Nanobody edits at a helical site on a Roseiflexus anti-sigma factor

A glutamate with an arginine one helical turn away marks the site on this target, a putative anti-sigma regulatory factor and serine/threonine protein kinase from Roseiflexus. The binder is a 122-residue nanobody. All structures and outcomes here come from comparing computed models, and none is measured.

Target sequence: MHTFMPDTQHIHVASGYDVVLVRQHVRQMARESGFTLPLQARMTAVVSEIARMALDHHWNADFTFRRITHRGYNEIEVLCRSDCMRRDQESVAGLLHDVQALIGDGTLVVNQHIGQLTIRFHA

Starting nanobody: QVQLQESGGGLVQAGGSLRLSCAASGNDYIIYRMGWYRQAPGKEREFVASITRGGRTYYADSVKGRFTISRDNAKNTVYLQMNSLKPEDTAVYYCAVAAIRITGDLEVLDYWGQGTQVTVSS

Structure prediction before any mutation:
């Protein structure tokens, strides 16, 4: 049986404090969702790098976090939305490459649309 | 803990060059990004440049083409070559690293240097 139970949180990133909030939130969600400690750390690094890019390049980005419970596993979805993101096309391409390297053997699905990055992790 | 030692700041005339260095030391961490931020008096700290463990570089628009970031993996040191300096580059420059602690609870941490002053006179 495939069960969906959204638990949604929104964080706007405009300062270094907001990057810390994003980092803390995704780490907590990963812990609560049963991810292993190494994967919690790597997921936190991935999301932290996206939030740092957003802050450093003035994306005025909004982050949405969703926990999705499936039969047999949990998924965390992070949506980063910014109209300014497409001006940094080279940086976004580099970011996607770097976040894949950070996650290592973990499961990471990345989708990019105009002004939006969707990152999914599942255990 | 990761400790950071910055050097290379100073006074230079407009059009001149400086090279900043930041050496990172510490046990039980993987440093996956190193970079530079700057803060002028009365202004917020702003991103200047960063480099990942894999060598990919990122720059603020205001410094592209003038500044070059690089790293020496053997020395765990990051460098910022600053050319064609302008008075608006005057700021305290901070080294920053992103690291994963690999012992105990695995945590992602940011470390900041104490800063080095760069002053560009006209």
């Amino acid at each position: 049986m495939h069960t969906f139970m959204p638990d949604t949180q929104h964080i706007h990133v405009a300062s270094g404090y907001d990057v810390v909030l994003v980092r803390q939130h995704v780490r907590q969600m990963a812990r609560e969702s049963g991810f292993t400690l190494p994967l919690q750390a790597r997921m936190t690094a991935v999301v932290s790098e996206i939030a740092r890019m957003a802050l450093d390049h003035h994306w005025n980005a909004d982050f949405t976090f969703r926990r999705i419970t499936h039969r047999g596993y949990n998924e965390i979805e992070v949506l980063c939305r910014s109209d300014c993101m497409r001006r940094d096309q080279e940086s976004v391409a580099g970011l996607l490459h770097d976040v894949q390297a950070l996650i290592g053997d973990g499961t990471l699905v990345v989708n990019q649309h105009i002004g939006q990055l969707t990152i999914r992790f599942h255990a | 803990q990761v400790q950071l030692q910055e050097s290379g700041g100073g006074l230079v005339q407009a059009g001149g060059s400086l090279r900043l260095s930041c050496a990172a030391s510490g046990n039980d961490y993987i440093i996956y990004r190193m970079g530079w931020y700057r803060q002028a008096p009365g202004k917020e700290r702003e991103f200047v440049a960063s480099i990942t463990r894999g060598g990919r570089t990122y720059y603020a628009d205001s410094v592209k083409g003038r500044f070059t970031i690089s790293r020496d993996n053997a020395k765990n040191t990051v460098y910022l070559q600053m050319n064609s300096l302008k008075p608006e580059d005057t700021a305290v420059y901070y080294c920053a690293v992103a690291a994963i602690r690999i012992t105990g609870d695995l945590e992602v941490l940011d470390y900041w240097g104490q800063g080095t002053q760069v002053t560009v006179s006209s």

Numbering runs sequentially along each chain, not by an antibody scheme, making that glutamate and arginine target E49 and R52. The nanobody meets the site with its loops (CDR1, CDR2 and CDR3) and part of its framework. Each candidate carries edits to the baseline, the best nanobody so far.

1. Could L to P at position 106 weaken the interaction with the target? Result: Unlikely; it is predicted to strengthen it greatly, and this candidate becomes the baseline. In CDR3, leucine rests against target P38 and A41. Proline lies against target L37 instead and keeps the backbone hydrogen bond to target R27. Its ring restricts the backbone, which may hold the loop in a suitable shape.

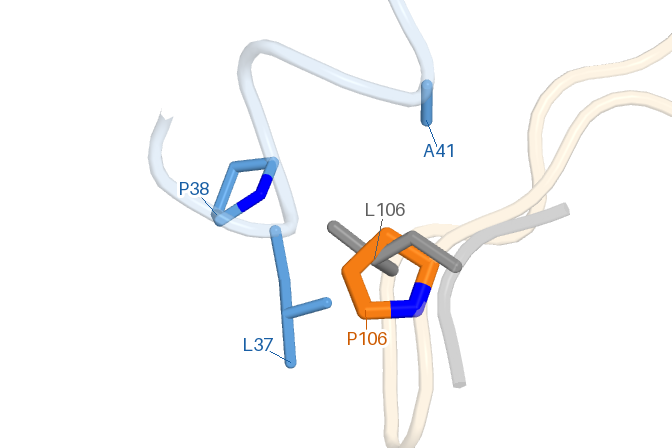
L to P at position 106, with the old side chain gray, the new one orange, and target L37, P38 and A41 blue. Throughout, dashed lines are the polar contacts of just the one model drawn; the discussion ignores those that don't recur across predictions.

2. Suppose a candidate combines Y to E at position 32, Y to F at 59, D to P at 105 and D to S at 110. What happens to binding? Result: Predicted binding falls sharply, and the baseline stays. No reliable binding arrangement emerges. In the baseline, binder Y32 lies against target A45, E49 and L102, and binder D110 forms salt bridges with target R23 and R52. The other edited residues only graze the target, so 32 and 110 are likelier causes, though neither is isolated.

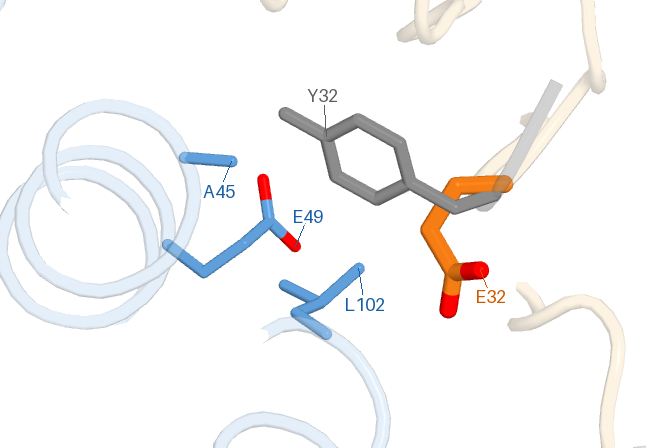
Y to E at position 32, overlaid on the earlier design's pose, with target A45, E49 and L102.

3. True or false: A to L at position 98 strengthens binding. Result: False; modelled binding gets much weaker, and the edit is dropped. This CDR3 alanine hardly reaches target E49. Leucine presses against it, but binder Y32 loses contact with target A45. The extra bulk may disturb nearby packing in this version of the nanobody.

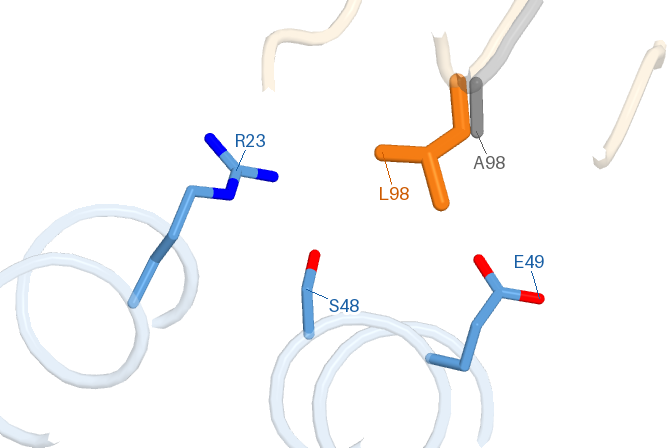
A to L at position 98, with target R23, S48 and E49.

4. Could R to H at position 33 weaken the interaction? Result: Yes, the prediction is far worse, so arginine stays. From CDR1, binder R33 leans on target E49 and forms a salt bridge with it, despite the like charge of target R52 nearby. With histidine, the nanobody cannot be placed with confidence. Being shorter and mostly uncharged, histidine probably cannot sustain that pairing.

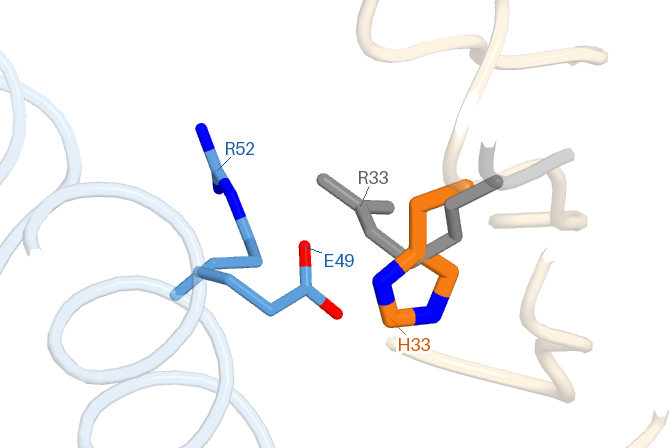
R to H at position 33, beside target E49 and R52.

5. What happens to binding with V to I at position 108? Result: It is expected to decrease greatly, and valine is kept. This CDR3 valine sits against target T44 and A45, and isoleucine also reaches target A41. Elsewhere, however, binder Y32 leaves target A45, binder P106 loses its hydrogen bond to target R27, and binder D110 loses its salt bridge to target R52. An extra carbon in a tight space may wedge the surfaces apart.

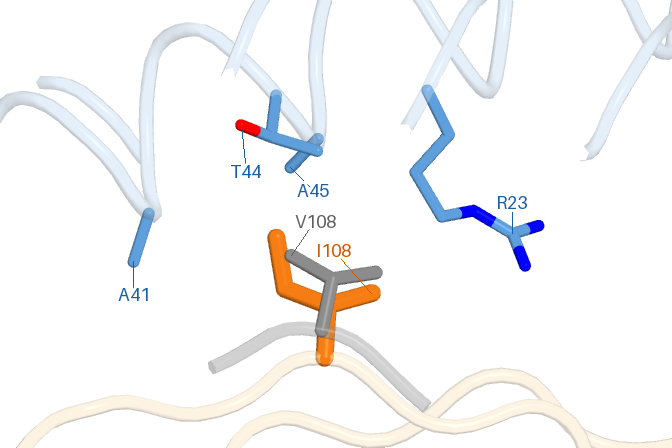
V to I at position 108, with target R23, A41, T44 and A45.

6. True or false: D to W at position 110 strengthens binding. Result: False; computed binding is far weaker, and the baseline stands. The CDR3 aspartate pairs its negative charge with target R23 and R52, whereas the tryptophan candidate has no dependable fit. A large neutral ring is presumably a poor substitute for an acid beside these arginines.

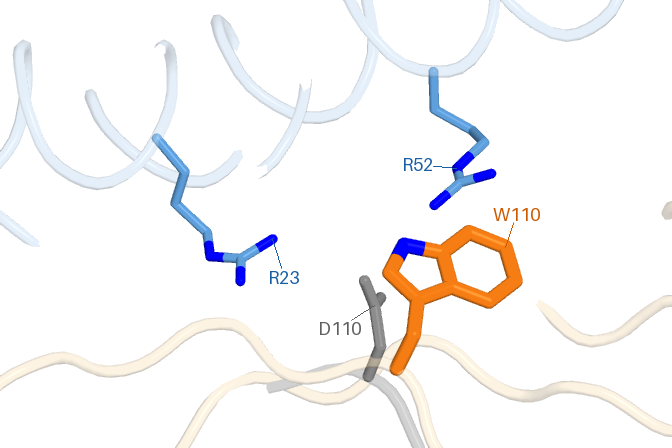
D to W at position 110, beside target R23 and R52.

7. Could V to L at position 108 weaken the interaction? Result: Yes, a large loss is predicted, and valine remains. Its packing against target T44 and A45 gives way to an uncertain placement of the whole nanobody. Leucine and isoleucine are both hydrophobic and both larger than valine, which suggests that size is the limit here.

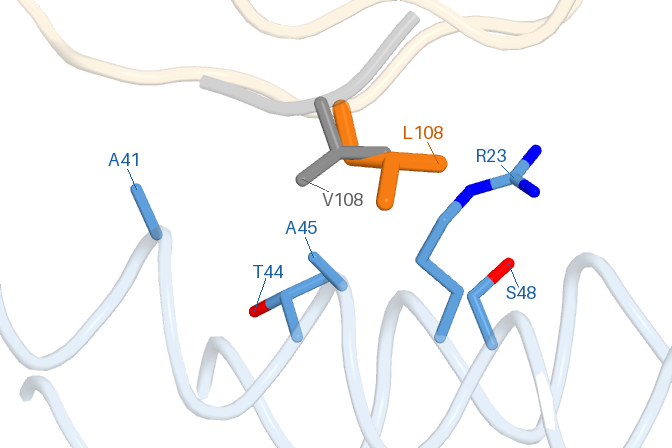
V to L at position 108, with target R23, A41, T44, A45 and S48.

8. Suppose Y to I at position 58 is introduced. What happens to binding? Result: Modelled binding drops steeply, and the edit is discarded. This CDR2 tyrosine touches target M53 and S91 and hydrogen bonds to target D98 and the backbone of target L95. Isoleucine yields no convincing complex. Its side chain cannot form hydrogen bonds, which this patch seems to need.

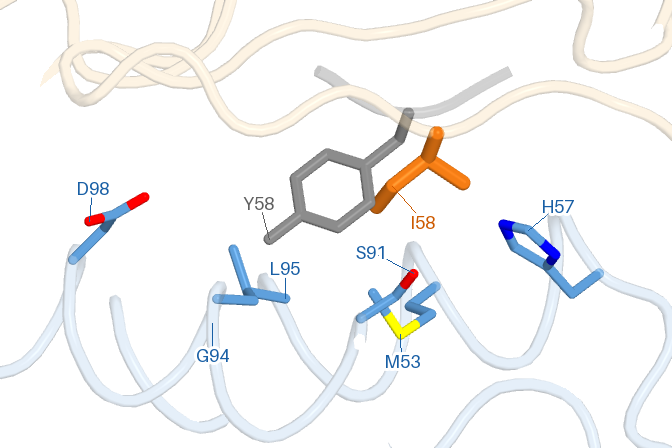
Y to I at position 58, with target M53, H57, S91, G94, L95 and D98.

9. True or false: I to L at position 102 strengthens binding. Result: True, predicted binding improves, and the edit joins the baseline. Isoleucine at this CDR3 position makes no lasting contact, while leucine settles against target R42. Binder R56 also gains contact with target H97. Branching farther from the backbone may let leucine meet the nonpolar stem of target R42.

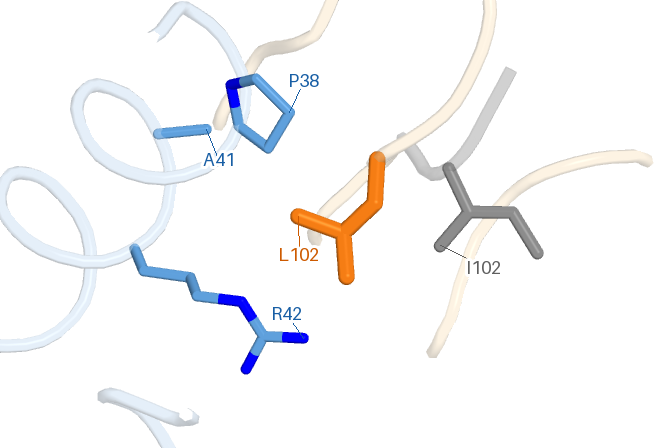
I to L at position 102, with target P38, A41 and R42.

10. Could D to T at position 110 weaken the interaction? Result: Yes, it is expected to weaken it greatly, so aspartate stays. Threonine cannot form the salt bridges to target R23 and R52, and the candidate finds no settled position. Because threonine is close to aspartate in size, the missing charge is the likely explanation.

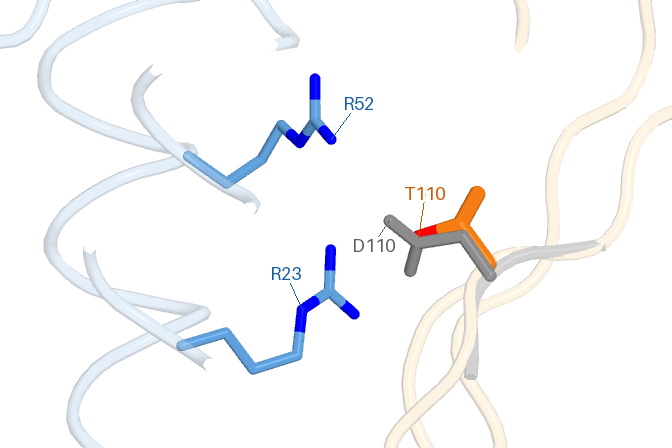
D to T at position 110, overlaid on the earlier design's pose, with target R23 and R52.

11. What happens to binding with R to L at position 53? Result: Predicted binding stays about the same, and the baseline is unchanged. Neither side chain at this CDR2 position touches the target consistently, which probably explains why removing a charge matters so little.

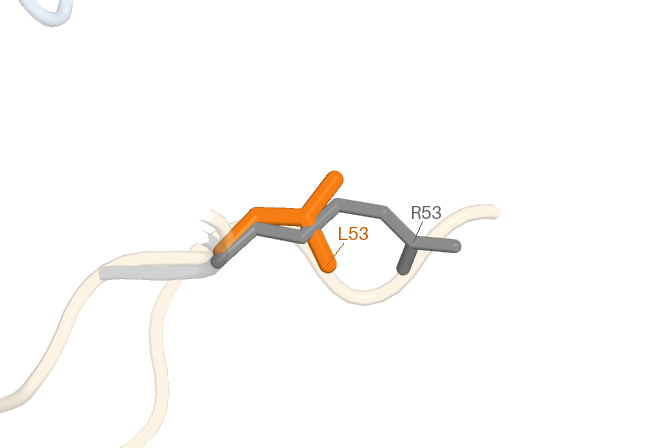
R to L at position 53, with no target residue near enough to draw.

12. True or false: combining R to L at position 53, Y to E at 58, A to L at 98 and L to E at 109 strengthens binding. Result: True, computed binding improves, and all four edits enter the baseline. Binder E58 hydrogen bonds to target H57 and S91, giving up tyrosine's contacts with target M53, L95 and D98. In CDR3, E109 forms a salt bridge with target R23 where leucine had no regular partner, and L98 meets target E49. Binder L53 stays out of contact. Elsewhere, binder I100 replaces Y32 against target A45, and binder R56 leaves target H97 and replaces binder T52 in packing against target D98. The new polar contacts may outweigh or relieve the cost of binder L98, which fares badly alone, but no single edit can take the credit.

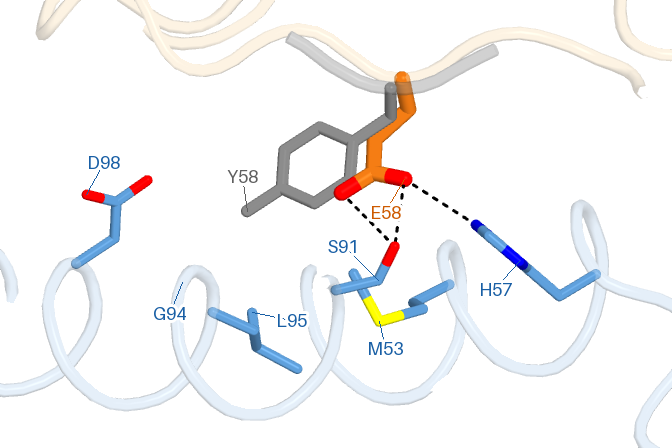
Y to E at position 58, with target M53, H57, S91, G94, L95 and D98.

13. Could E to V at position 58 weaken the interaction? Result: Yes, the modelled interaction is much weaker, and glutamate is retained. Valine touches target H57 but loses the hydrogen bonds to target H57 and S91. Renewed packing of binder T52 against target D98 does not compensate. As with isoleucine, a purely nonpolar side chain appears ill suited here.

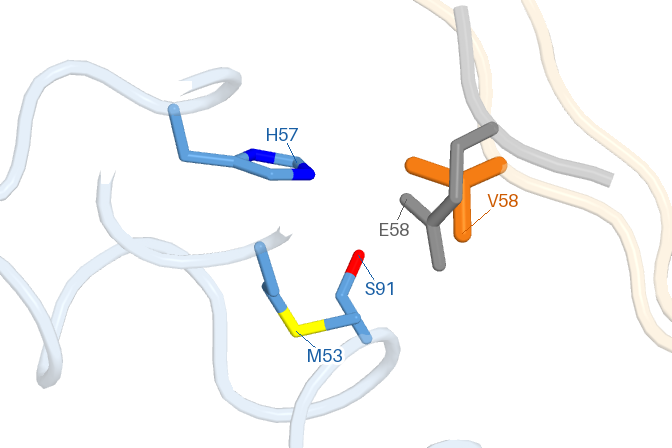
E to V at position 58, with target M53, H57 and S91.

14. Suppose T to L at position 52, L to I at 98, I to K at 100 and D to Y at 110 arrive together. What happens to binding? Result: It is predicted to decrease greatly, and none is kept. In the baseline, binder T52 hydrogen bonds to target D98, binder L98 and I100 touch target E49 and A45 respectively, and binder D110 pairs with target R23 and R52. The candidate has no reliable placement. Losing binder D110 could be enough, judging by the single edits there, though the others may contribute.

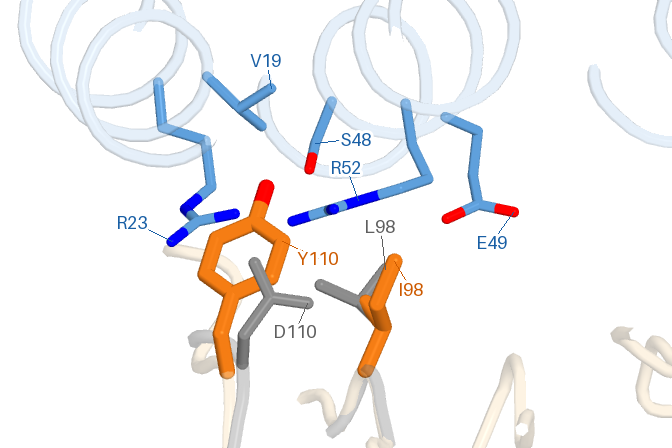
D to Y at position 110 and L to I at 98, overlaid on the earlier design's pose, with target V19, R23, S48, E49 and R52.

15. True or false: V to T at position 108 strengthens binding. Result: False; predicted binding is essentially unchanged, and valine stays. Valine here contacts target R23, A41, T44 and A45. Threonine keeps the packing against T44 and A45 and hydrogen bonds to the backbone of A41. Binder L98, P106 and D110 gain packing against target A45, P38 and R23 respectively. Threonine closely resembles valine in outline, so shape seems to matter more than strict hydrophobicity.

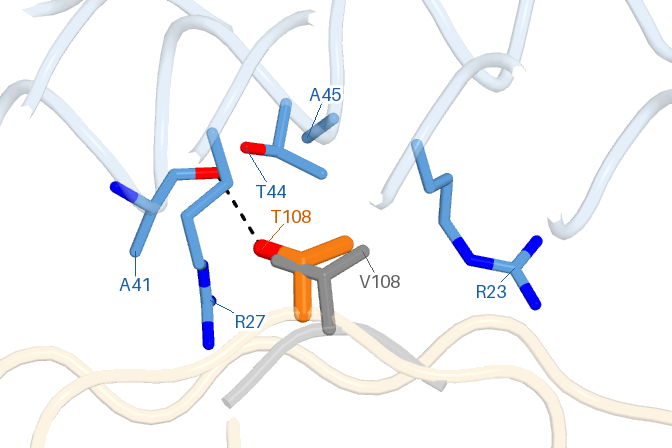
V to T at position 108, with target R23, R27, A41, T44 and A45.

16. Could E to Y at position 58, L to I at 102, E to L at 107 and E to L at 109 together weaken the interaction? Result: Yes, a large weakening is predicted, and the baseline holds. Binder Y58 trades hydrogen bonds to target H57 and S91 for bonds to target D98 and the backbone of G94 and L95. Binder I102 loses target R42, binder L109 loses the salt bridge to target R23, and position 107 loses a faint contact with target R27. The CDR3 losses plausibly contribute, but cannot be separated from the edit at 58.

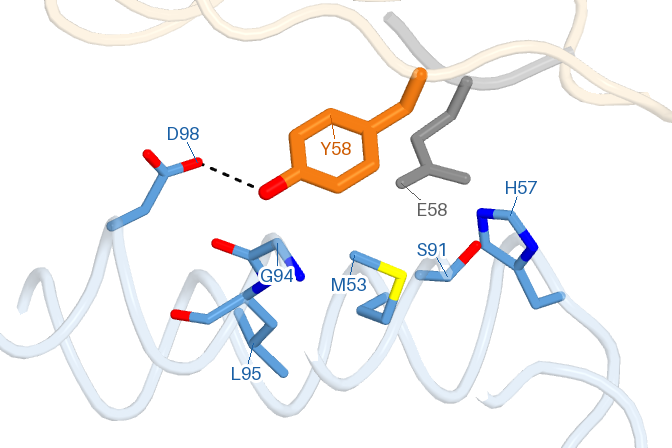
E to Y at position 58, with target M53, H57, S91, G94, L95 and D98.

17. What happens to binding with T to Y at position 52, R to N at 56, L to Q at 98 and V to E at 108? Result: Computed binding falls sharply, and the edits are set aside. No trustworthy complex emerges. The edits replace binder T52 and R56, which hold target D98 by a hydrogen bond and a salt bridge, and the leucine against target E49. They also put a longer, charged side chain in valine's place by target T44 and A45. Any of these could be responsible.

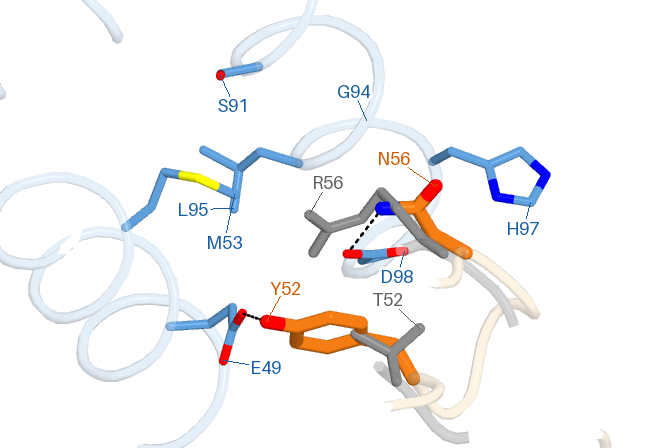
R to N at position 56 and T to Y at 52, with target E49, M53, S91, G94, L95, H97 and D98.

18. True or false: combining R to Y at position 33, R to M at 56, R to S at 101 and L to Y at 102 strengthens binding. Result: False; predicted binding gets far weaker, and the baseline remains. The nanobody's position becomes uncertain. In the baseline, binder R33 and R56 form salt bridges with target E49 and D98 respectively, binder L102 rests on target R42, and binder R101 only brushes target A41. Losing the charge pairs is a plausible cause, though the edits are not tested separately.

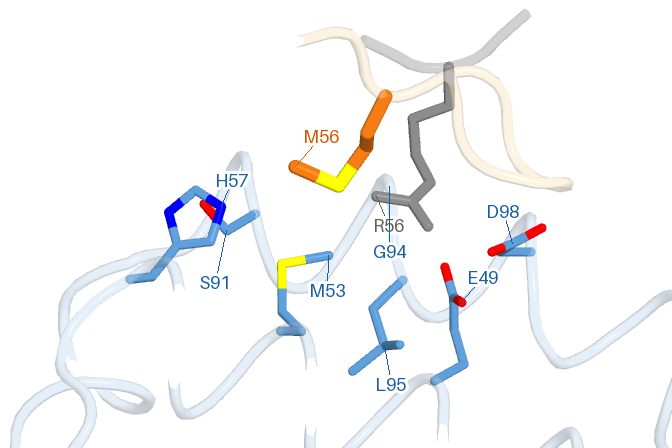
R to M at position 56, with target E49, M53, H57, S91, G94, L95 and D98.

The best design overall is candidate 12, which has a confidently modelled interface and is predicted to bind far better than the start. It carries R to L at position 53, Y to E at 58, A to L at 98, I to L at 102, L to P at 106 and L to E at 109.

Final nanobody: QVQLQESGGGLVQAGGSLRLSCAASGNDYIIYRMGWYRQAPGKEREFVASITLGGRTEYADSVKGRFTISRDNAKNTVYLQMNSLKPEDTAVYYCAVLAIRLTGDPEVEDYWGQGTQVTVSS

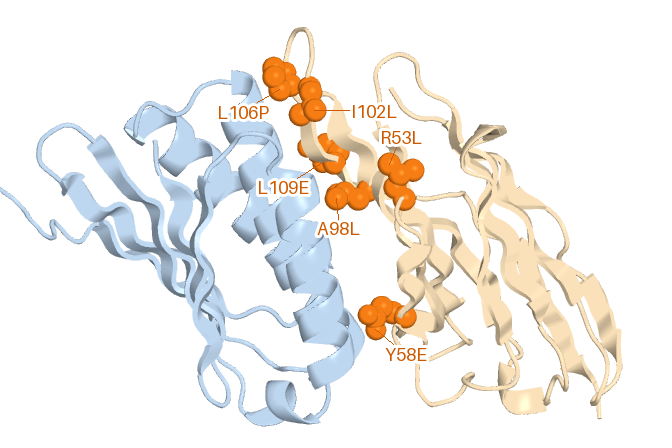
The whole final complex, with the target pale blue, the binder pale orange, and side chains that differ from the start as orange spheres.

The predictions favor a binder that matches the charges on these helices. The clearest cases are aspartate at binder position 110, facing target R23 and R52, and arginine at 33, facing target E49. Arginine at 56 against target D98 and glutamate at 109 against target R23 fit the same pattern, though they are tested only in combinations. At binder position 58, the models prefer a side chain that can hydrogen bond, such as glutamate reaching target H57 and S91.

In CDR3, the predictions favor precise shapes: proline at 106 by target L37, leucine at 102 by target R42, and a small branched valine or threonine at 108 over target T44 and A45. Binder Y32 against target E49 and L102, and framework Y37 and F47 against target D56, supply aromatic contacts, although none is edited alone. Binder position 53 appears to matter little.

The models argue against removing the charge at binder position 33 or 110, putting a purely nonpolar side chain at 58, or enlarging 108. Leucine at 98 calls for caution, since it belongs to the best design but is strongly disfavored when introduced on its own.